The target was a cupin type-2 domain-containing protein.

Target sequence: MSSNHSAAPAARGQSQSIDLIGKISQIDGHWQPRVVAEMNDYQFKVVKVEGDFMWHRHTETDETFIVLEGELHIDVRGGPSGDGTIVLRAGQMGVVPKGVEHRPRASGEVKMLLIEPRGVVNTGDGPSSERTVENDQWI

Starting minibinder sequence: DNLLGVDPNSPEGKKLKELKKMATDLKWQAMYLAGGVVYLKEEYKELRAKIQSGKATEKDVAHFISSVEDFLNFLALHLKDAADFIAYALS

Computed backbone of the complex, before any changes:
């Protein structure tokens, strides 16, 4: 039996049903996103988080947060509506546009789905596809 | 893991599994800290330009200070986790 299982991240065919919460349960650590699917140039990543993250931004790409469990607060600076905090509970989503500074934080554990273009570099603005490949971890 | 020739249910196997988890946590933290450095450098450049043009506000300065504090708190967590990893590996 080959190492290529039905998780088919390299295949562009019709995906099987993907149990997002089930995938998240396999992640041991917080703030460690895993890719579960791709659509065009976008990746669907699942992650669980707790605590505060650092201020950051993605100069070239928007980022979508979809909360599956828990309550996420996203502090925003310099957005289209000015500064503020986006509060997302289970079943809610928000989009942080490119260039907008933000800081996610969670007082309790949050399980969520992220949607962003392939090639997003967590270390800042970098167009290198090599760094993109190094950051992709499928589950 | 069995790939290392160690029984995963032995005390040695369980320790190796935990060390691998801790190392993975440290790797992600390091990646995020590297991104934090890049972000702080860019934020500093933007703040300096605002100061030089007379456009900087107290809110701009407070935000930069807050960003540095967040970075330093994350770095402190990373260093503590690294120390815990080393201590466990040596035990």
């Amino acid at each position: 039996m080959s190492s290529n299982h039905s998780a088919a991240p390299a295949a562009r065919g019709q995906s099987q049903s993907i149990d997002l919460i089930g995938k998240i349960s396999q992640i041991d650590g917080h703030w460690q996103p895993r890719v579960v699917a791709e659509m065009n140039d976008y990746q669907f990543k699942v992650v669980k988080v707790e605590g505060d993250f650092m201020w950051h931004r993605h100069t070239e790409t928007d980022e979508t947060f979809i909360v599956l469990e828990g309550e996420l607060h996203i502090d925003v600076r310099g957005g289209p509506s000015g500064d503020g905090t986006i509060v997302l509970r289970a079943g809610q989503m928000g989009v942080v546009p490119k260039g907008v500074e933000h800081r996610p934080r969670a007082s309790g554990e949050v399980k969520m789905l992220l949607i962003e273009p392939r090639g997003v570099v967590n270390t800042g603005d970098g167009p290198s596809s090599e760094r993109t490949v190094e950051n992709d971890q499928w589950i | 893991d069995n790939l290392l020739g160690v029984d995963p249910n032995s005390p040695e196997g369980k320790k190796l599994k935990e060390l691998k988890k801790m190392a993975t946590d440290l790797k992600w933290q390091a990646m995020y800290l590297a991104g934090g450095v890049v972000y702080l450098k860019e934020e500093y450049k933007e703040l300096r330009a605002k100061i030089q043009s007379g456009k900087a506000t107290e809110k701009d300065v407070a935000h930069f200070i807050s960003s540095v504090e967040d970075f330093l708190n994350f770095l402190a967590l990373h260093l503590k986790d690294a120390a815990d990893f080393i201590a466990y590996a040596l035990s």

All structures and effects on binding described here were a model's predictions, presumably reasonable but never measured.

Between the starting design, which was the first parent, and its Glu42Gly variant, the better predicted binder was the parent, by far. Glu42, in the binder's first helix, had only grazed the target's Arg57, yet the variant could not be placed reliably on the target. So faint a contact hardly explained the loss; glycine's flexibility may have destabilized the helix.

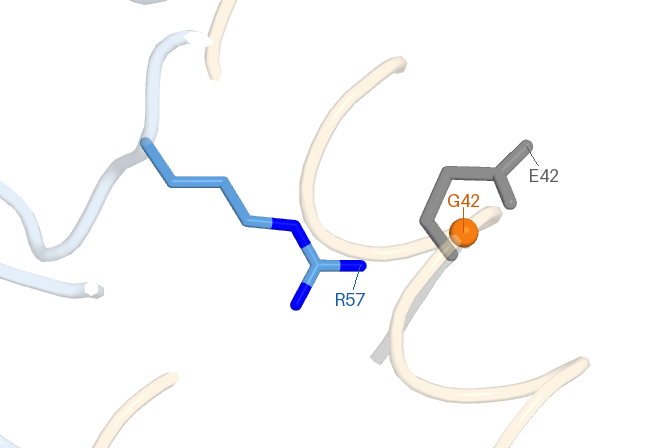
Glu42Gly beside the target's Arg57, with the old side chain gray, the new one orange and target residues blue. Dashes in these pictures mark polar contacts in a single prediction; the discussion ignores those that don't recur across predictions.

With Tyr39Asp, predicted binding suffered badly. Tyr39, also in the first helix, had rested against the target's Trp55, His56, Arg57 and Glu101 and hydrogen-bonded to Glu101. The variant had no dependable binding arrangement, probably because aspartate was too short to cover that surface and brought a negative charge toward the glutamate.

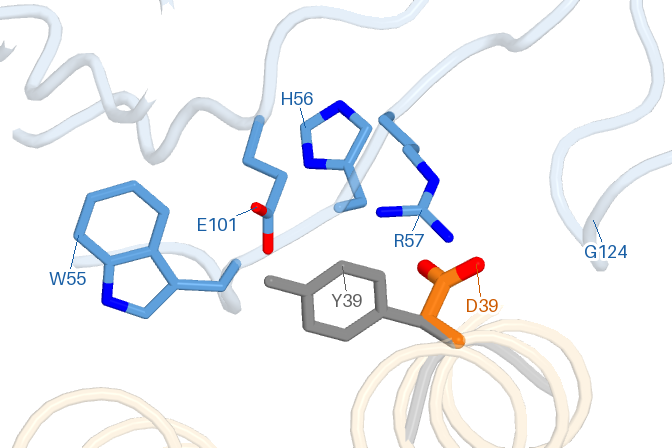
Tyr39Asp, overlaid on the parent's pose, with the target's Trp55, His56, Arg57 and Glu101.

Placing Tyr32Glu + His63Met + Ser66Asn in the parent shifted modelled binding sharply for the worse. Tyr32, in the first helix, had hydrogen-bonded to the backbone of the target's Trp31 and lain against Trp31, Phe53 and Asn122. In the second helix, His63 had touched the target's Trp55 and hydrogen-bonded to Arg77 and Glu101, while Ser66 made only glancing contact. No trustworthy complex emerged, and the blame could not be assigned to one swap.

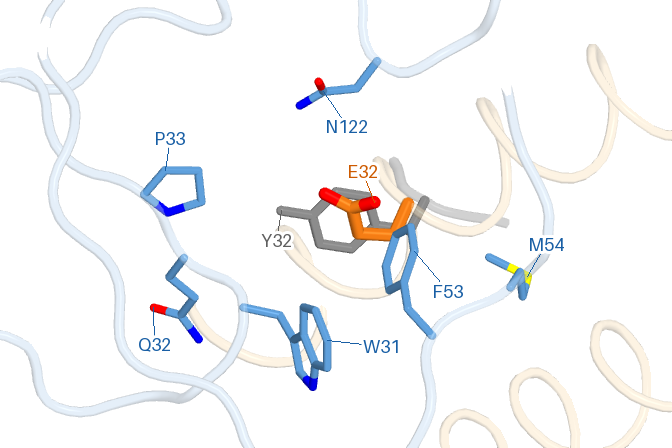
Tyr32Glu, overlaid on the parent's pose, with the target's Trp31, Phe53 and Asn122.

Given Tyr32Val + Val38Ala, expected binding dropped steeply, and the binder's position became uncertain. Valine could supply neither the ring nor the hydroxyl that Tyr32 had presented to the target's Trp31. That seemed the likelier cause, since Val38 had no consistent target contact, although shrinking it might have disturbed the binder's own fold.

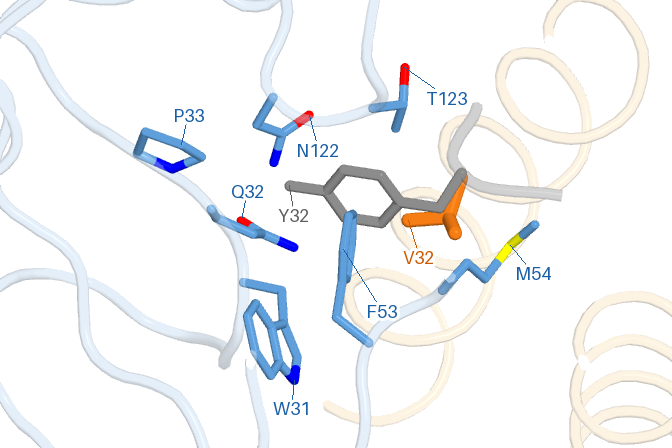
Tyr32Val among the target's Trp31, Pro33, Phe53 and Asn122.

For Lys50Gln + His63Tyr + Phe71Leu, the computed verdict was strongly unfavorable. Replacing Lys50, in the first helix, removed a positive charge near the target's Arg77, which in principle should have eased repulsion. However, the variant also put a larger ring in place of the hydrogen-bonding His63 and removed Phe71, a second-helix ring resting on the target's Met54. Either might have accounted for the lack of a credible complex.

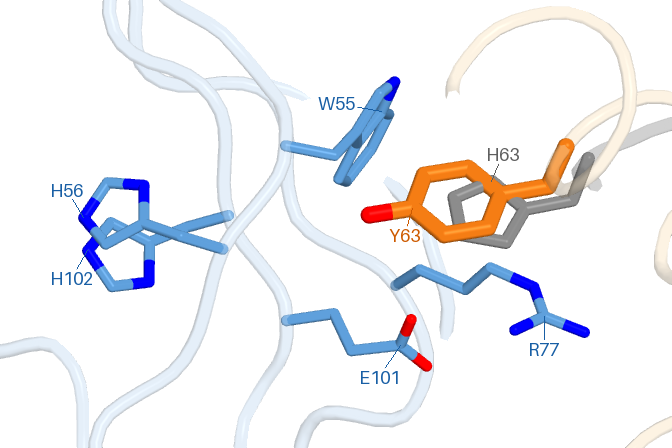
His63Tyr, overlaid on the parent's pose, with the target's Trp55, Arg77 and Glu101.

The Tyr39Asn variant had far lower predicted affinity than the parent and no settled position on the target. Because neutral asparagine failed as aspartate had, charge alone was an unlikely explanation. Both lacked the tyrosine's broad ring and its reach toward the target's Glu101.

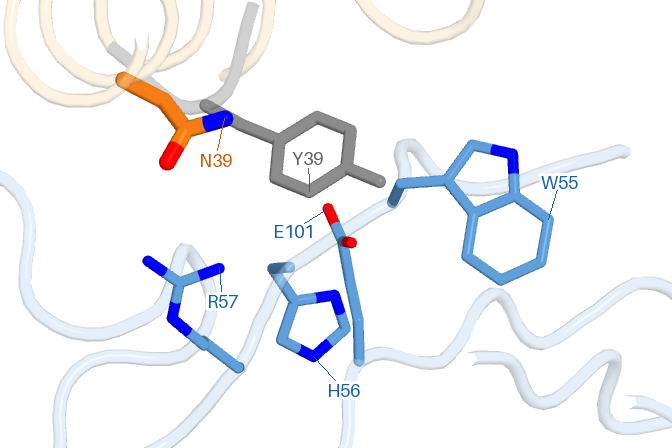
Tyr39Asn with the target's Trp55, His56, Arg57 and Glu101.

Of the parent and the Leu33Tyr + Glu46Val variant, the parent was expected to bind much better. In the first helix, Leu33 had just brushed the target's Met54, and Glu46 had formed a salt bridge with its Arg57. Valine could not keep that charge pair, and tyrosine may have crowded its surroundings, but the modelled complex was too uncertain to separate these effects.

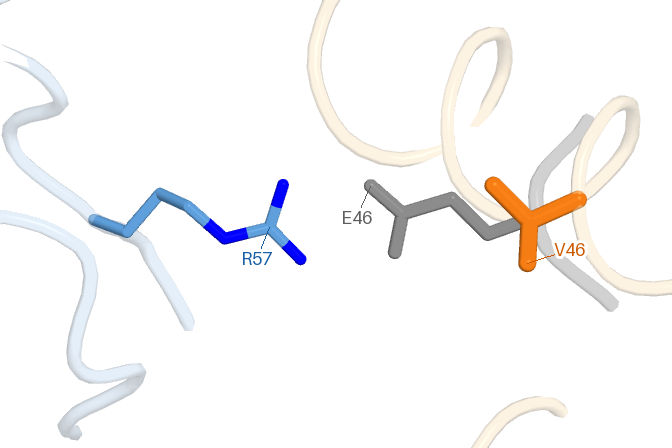
Glu46Val beside the target's Arg57.

With Trp28His + Glu46Trp, computed binding suffered heavily. Trp28, in the first helix, had lain against the target's Gln32 and Pro33, and histidine offered a smaller, more polar ring there. The other swap again removed the acidic partner of the target's Arg57. Either loss could have left the binder without a reliable footing.

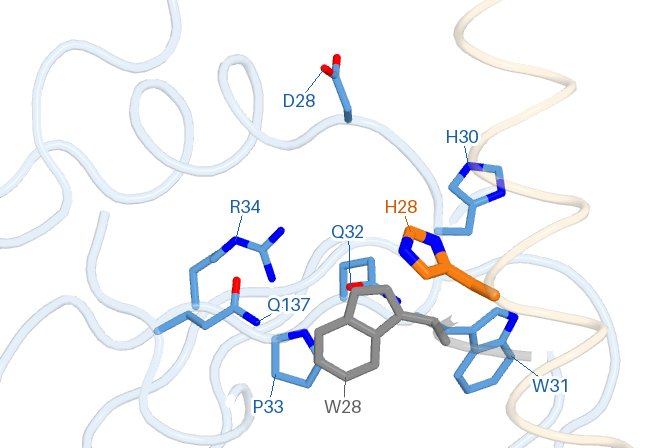
Trp28His near the target's Trp31, Gln32, Pro33 and Arg34.

Introducing Thr24Leu + Asp25His + Tyr39Arg moved predicted binding far in the unfavorable direction, leaving no convincing complex. From the first helix, Thr24 had skimmed the target's Gln32 and Asp25 had hydrogen-bonded to it. Arginine at position 39 removed the ring and may have repelled the target's Arg57. The earlier single swaps suggested that losing Tyr39 could have been enough.

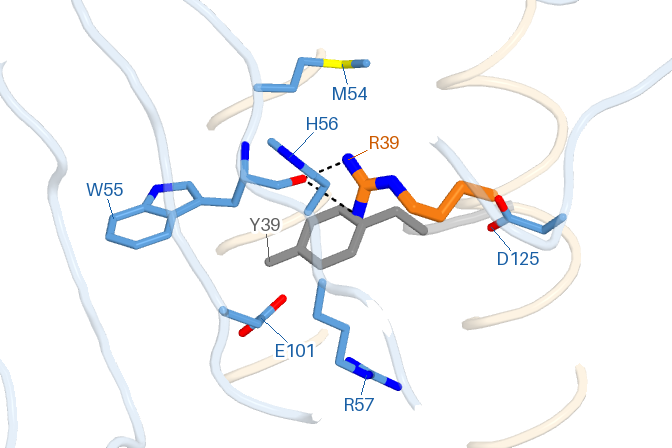
Tyr39Arg with the target's Trp55, His56, Arg57 and Glu101.

Given Ser66Glu, predicted binding rose. Serine had scarcely reached the target's Trp55 and Arg103, whereas the longer glutamate lay against Trp55 and formed a salt bridge with Arg77, apparently a good match for this arginine-rich patch. Elsewhere, the binder's Lys27 gained a salt bridge with the target's Glu134, and both Lys27 and Trp28 settled against that residue. In exchange, the binder's Asp60 lost its bridge to the target's Arg77, and His63 let go of the target's Trp55 and Glu101. This variant became the parent.

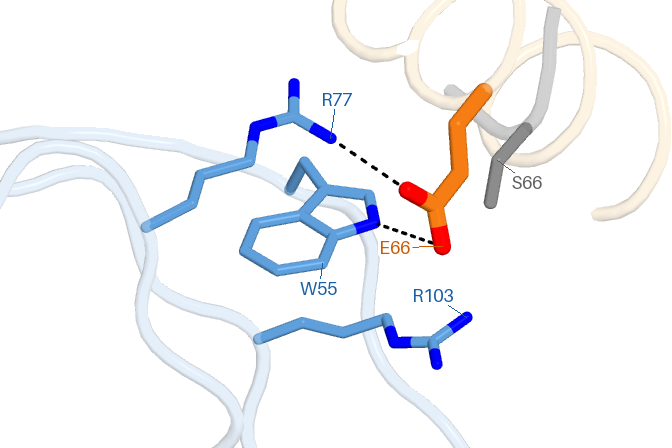
Ser66Glu with the target's Trp55, Arg77 and Arg103.

For Tyr39Gln + His63Asp, the modelled verdict was very unfavorable. In the new parent, Tyr39 hydrogen-bonded to the target's Arg77 as well as Glu101, while His63 leaned on Arg77, shared a backbone hydrogen bond with it and bonded to the target's Asp83. Glutamine lacked the tyrosine's ring, and aspartate may have repelled Asp83. The variant could not be positioned with any certainty.

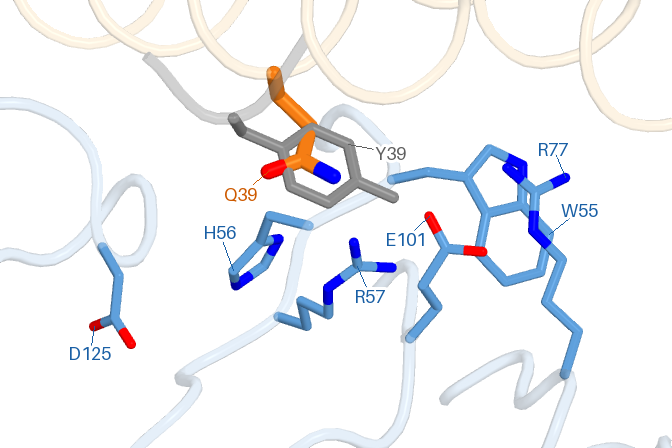
Tyr39Gln with the target's Trp55, Arg57, Arg77 and Glu101.

The Glu46Asp + Lys59Arg + Asp70Tyr variant had higher predicted affinity than the parent. Asp46 kept the salt bridge with the target's Arg57. In the second helix, Arg59 formed one with the target's Asp83, which lysine had hardly reached. Tyr70 stayed against the target's Trp55 and Arg103, giving up aspartate's hydrogen bond to Trp55 and trading its salt bridge with Arg103 for a hydrogen bond. The binder's Lys27 also lost its packing against the target's Glu134. No swap could be credited alone, and all three were carried forward.

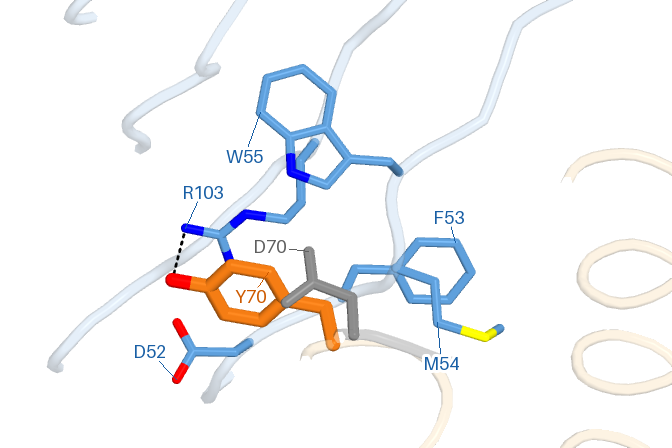
Asp70Tyr with the target's Met54, Trp55 and Arg103.

Between the parent and the His63Arg variant, neither was the better predicted binder. Arginine kept the packing and backbone hydrogen bond with the target's Arg77 and made a salt bridge with its Asp83, while the binder's Val38 gained contact with the target's Gly124. Repulsion between the two neighboring arginines may have offset those gains. The parent kept His63.

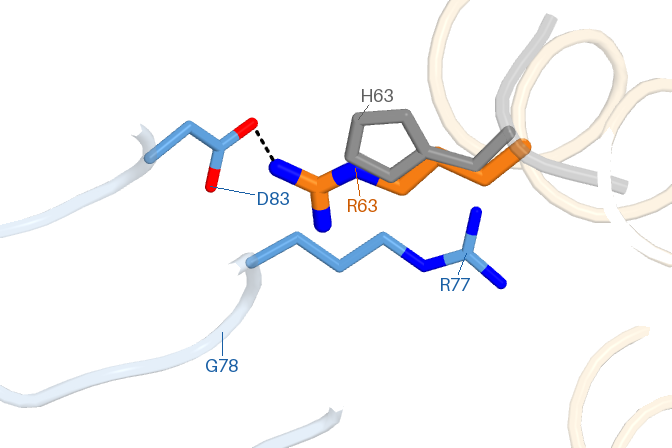
His63Arg with the target's Arg77, Gly78 and Asp83.

With Ser67Trp, expected binding suffered severely. The small Ser67, in the second helix, had hydrogen-bonded to the target's Arg77. Tryptophan removed that hydroxyl and was probably too bulky for the space, which would explain why no well-defined complex was found.

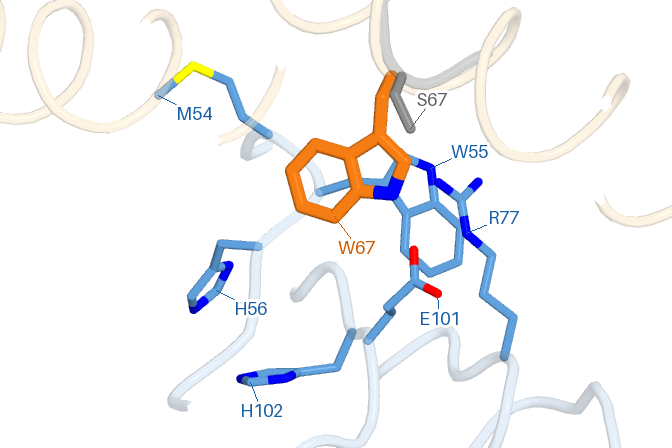
Ser67Trp, overlaid on the parent's pose, with the target's Trp55, Arg77 and Glu101.

Putting Lys21Asn + His63Thr into the parent shifted computed binding far downward, with no secure placement on the target. Lys21, in the first helix, had rested on the target's Asp28, and His63 had spanned its Arg77 and Asp83. Both replacements were shorter and may have fallen short of those partners, though their effects were not separated.

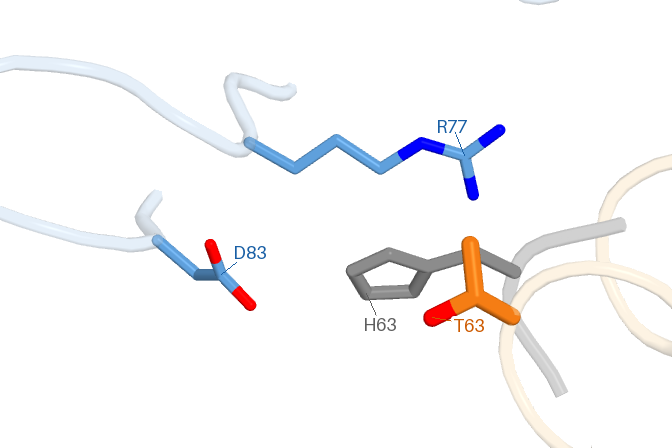
His63Thr with the target's Arg77 and Asp83.

Given Glu66Ile + Tyr70Ile, modelled binding dropped greatly, and the arrangement of the complex was left in doubt. Glu66 had hydrogen-bonded to the target's Trp55 and paired with its Arg77, while Tyr70 had hydrogen-bonded to its Arg103. Isoleucine side chains could make none of these bonds, suggesting that hydrophobic bulk alone did not suit this patch.

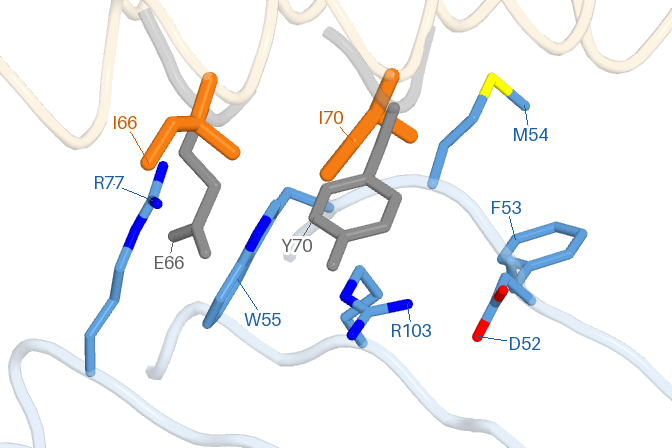
Glu66Ile + Tyr70Ile, overlaid on the parent's pose, with the target's Trp55, Arg77 and Arg103.

For Asp46Glu + Tyr70Ser, the predicted verdict was favorable. The restored Glu46 still paired with the target's Arg57, despite lying near its like-charged Glu101. Ser70 gave up contact with the target's Arg103, instead nestling against Met54 and hydrogen-bonding to the backbone of Trp55, perhaps because its small size allowed a close approach. The binder's Lys27 regained its packing against the target's Glu134, while Glu66 lost its packing against the target's Trp55. Neither swap was tested alone, and both passed into the parent.

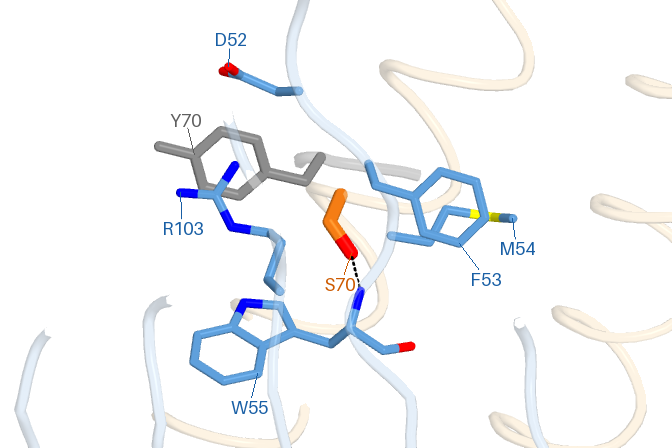
Tyr70Ser with the target's Met54, Trp55 and Arg103.

The Phe74Leu variant had lower expected affinity than the parent. Phe74, in the second helix, had covered the target's Phe53 and Met54, but leucine reached only Met54. The binder still had a defined position, and the lost contact between aromatic rings was the likely cost.

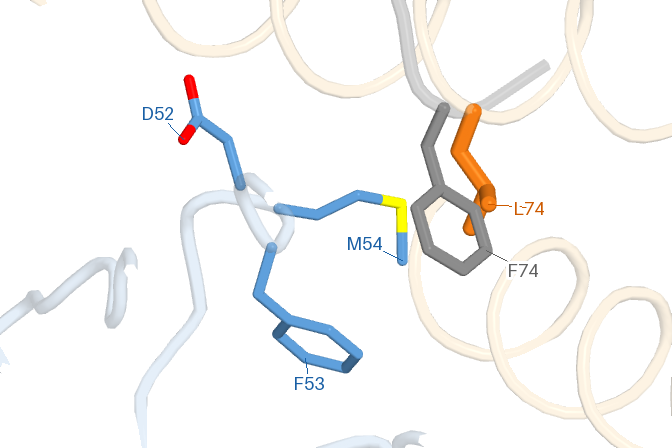
Phe74Leu with the target's Asp52, Phe53 and Met54.

Of the parent and the Glu66Trp + Ser70Trp variant, the parent was by far the better predicted binder. Glu66 had supplied a salt bridge to the target's Arg77, and Ser70 a hydrogen bond to its Trp55 backbone. The variant yielded no reliable complex. Since tyrosine had been accommodated at position 70, size there was not clearly the cause; the lost charge or the combined bulk may have mattered more.

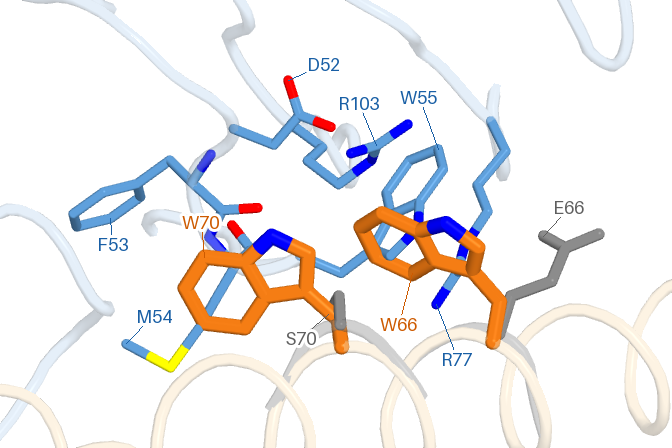
Glu66Trp + Ser70Trp, overlaid on the parent's pose, with the target's Met54, Trp55, Arg77 and Arg103.

The best design overall was the parent produced by Asp46Glu + Tyr70Ser. It differed from the start by Lys59Arg + Ser66Glu + Asp70Ser and was predicted to bind far better, with a confidently modelled interface.

Final sequence: DNLLGVDPNSPEGKKLKELKKMATDLKWQAMYLAGGVVYLKEEYKELRAKIQSGKATERDVAHFIESVESFLNFLALHLKDAADFIAYALS

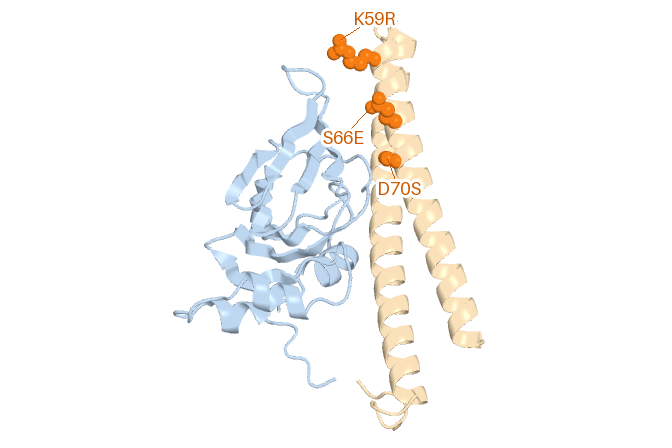
The whole final complex, with the target pale blue, the binder pale orange and side chains that differ from the start as orange spheres.

Taken together, the predictions favored a binder that laid aromatic side chains across this target: Tyr39 against the target's Trp55 to Arg57 and Glu101, Tyr32 against its Trp31 and Phe53, Trp28 against its Gln32 and Pro33, Phe71 against its Met54, and Phe74 against its Phe53 and Met54. Single swaps supported the rings at positions 39 and 74, while the evidence for the others came from combined swaps.

Around those rings, the predictions favored polar partners for the target's charges. The clearest was glutamate at binder position 66, facing the target's Arg77. The better designs also had an acid at 46 for the target's Arg57, a small serine at 67, and histidine or arginine at 63 between the target's Arg77 and Asp83. Position 70 accepted several hydrogen-bonding side chains, with serine in the best design. The value of Arg59 remained uncertain, as its salt bridge was absent from the final interface. The predictions argued against glycine at 42, tryptophan at 67 and loss of the interface rings, and, on the evidence of combined swaps, against hydrophobic replacements for the acids at 46 and 66.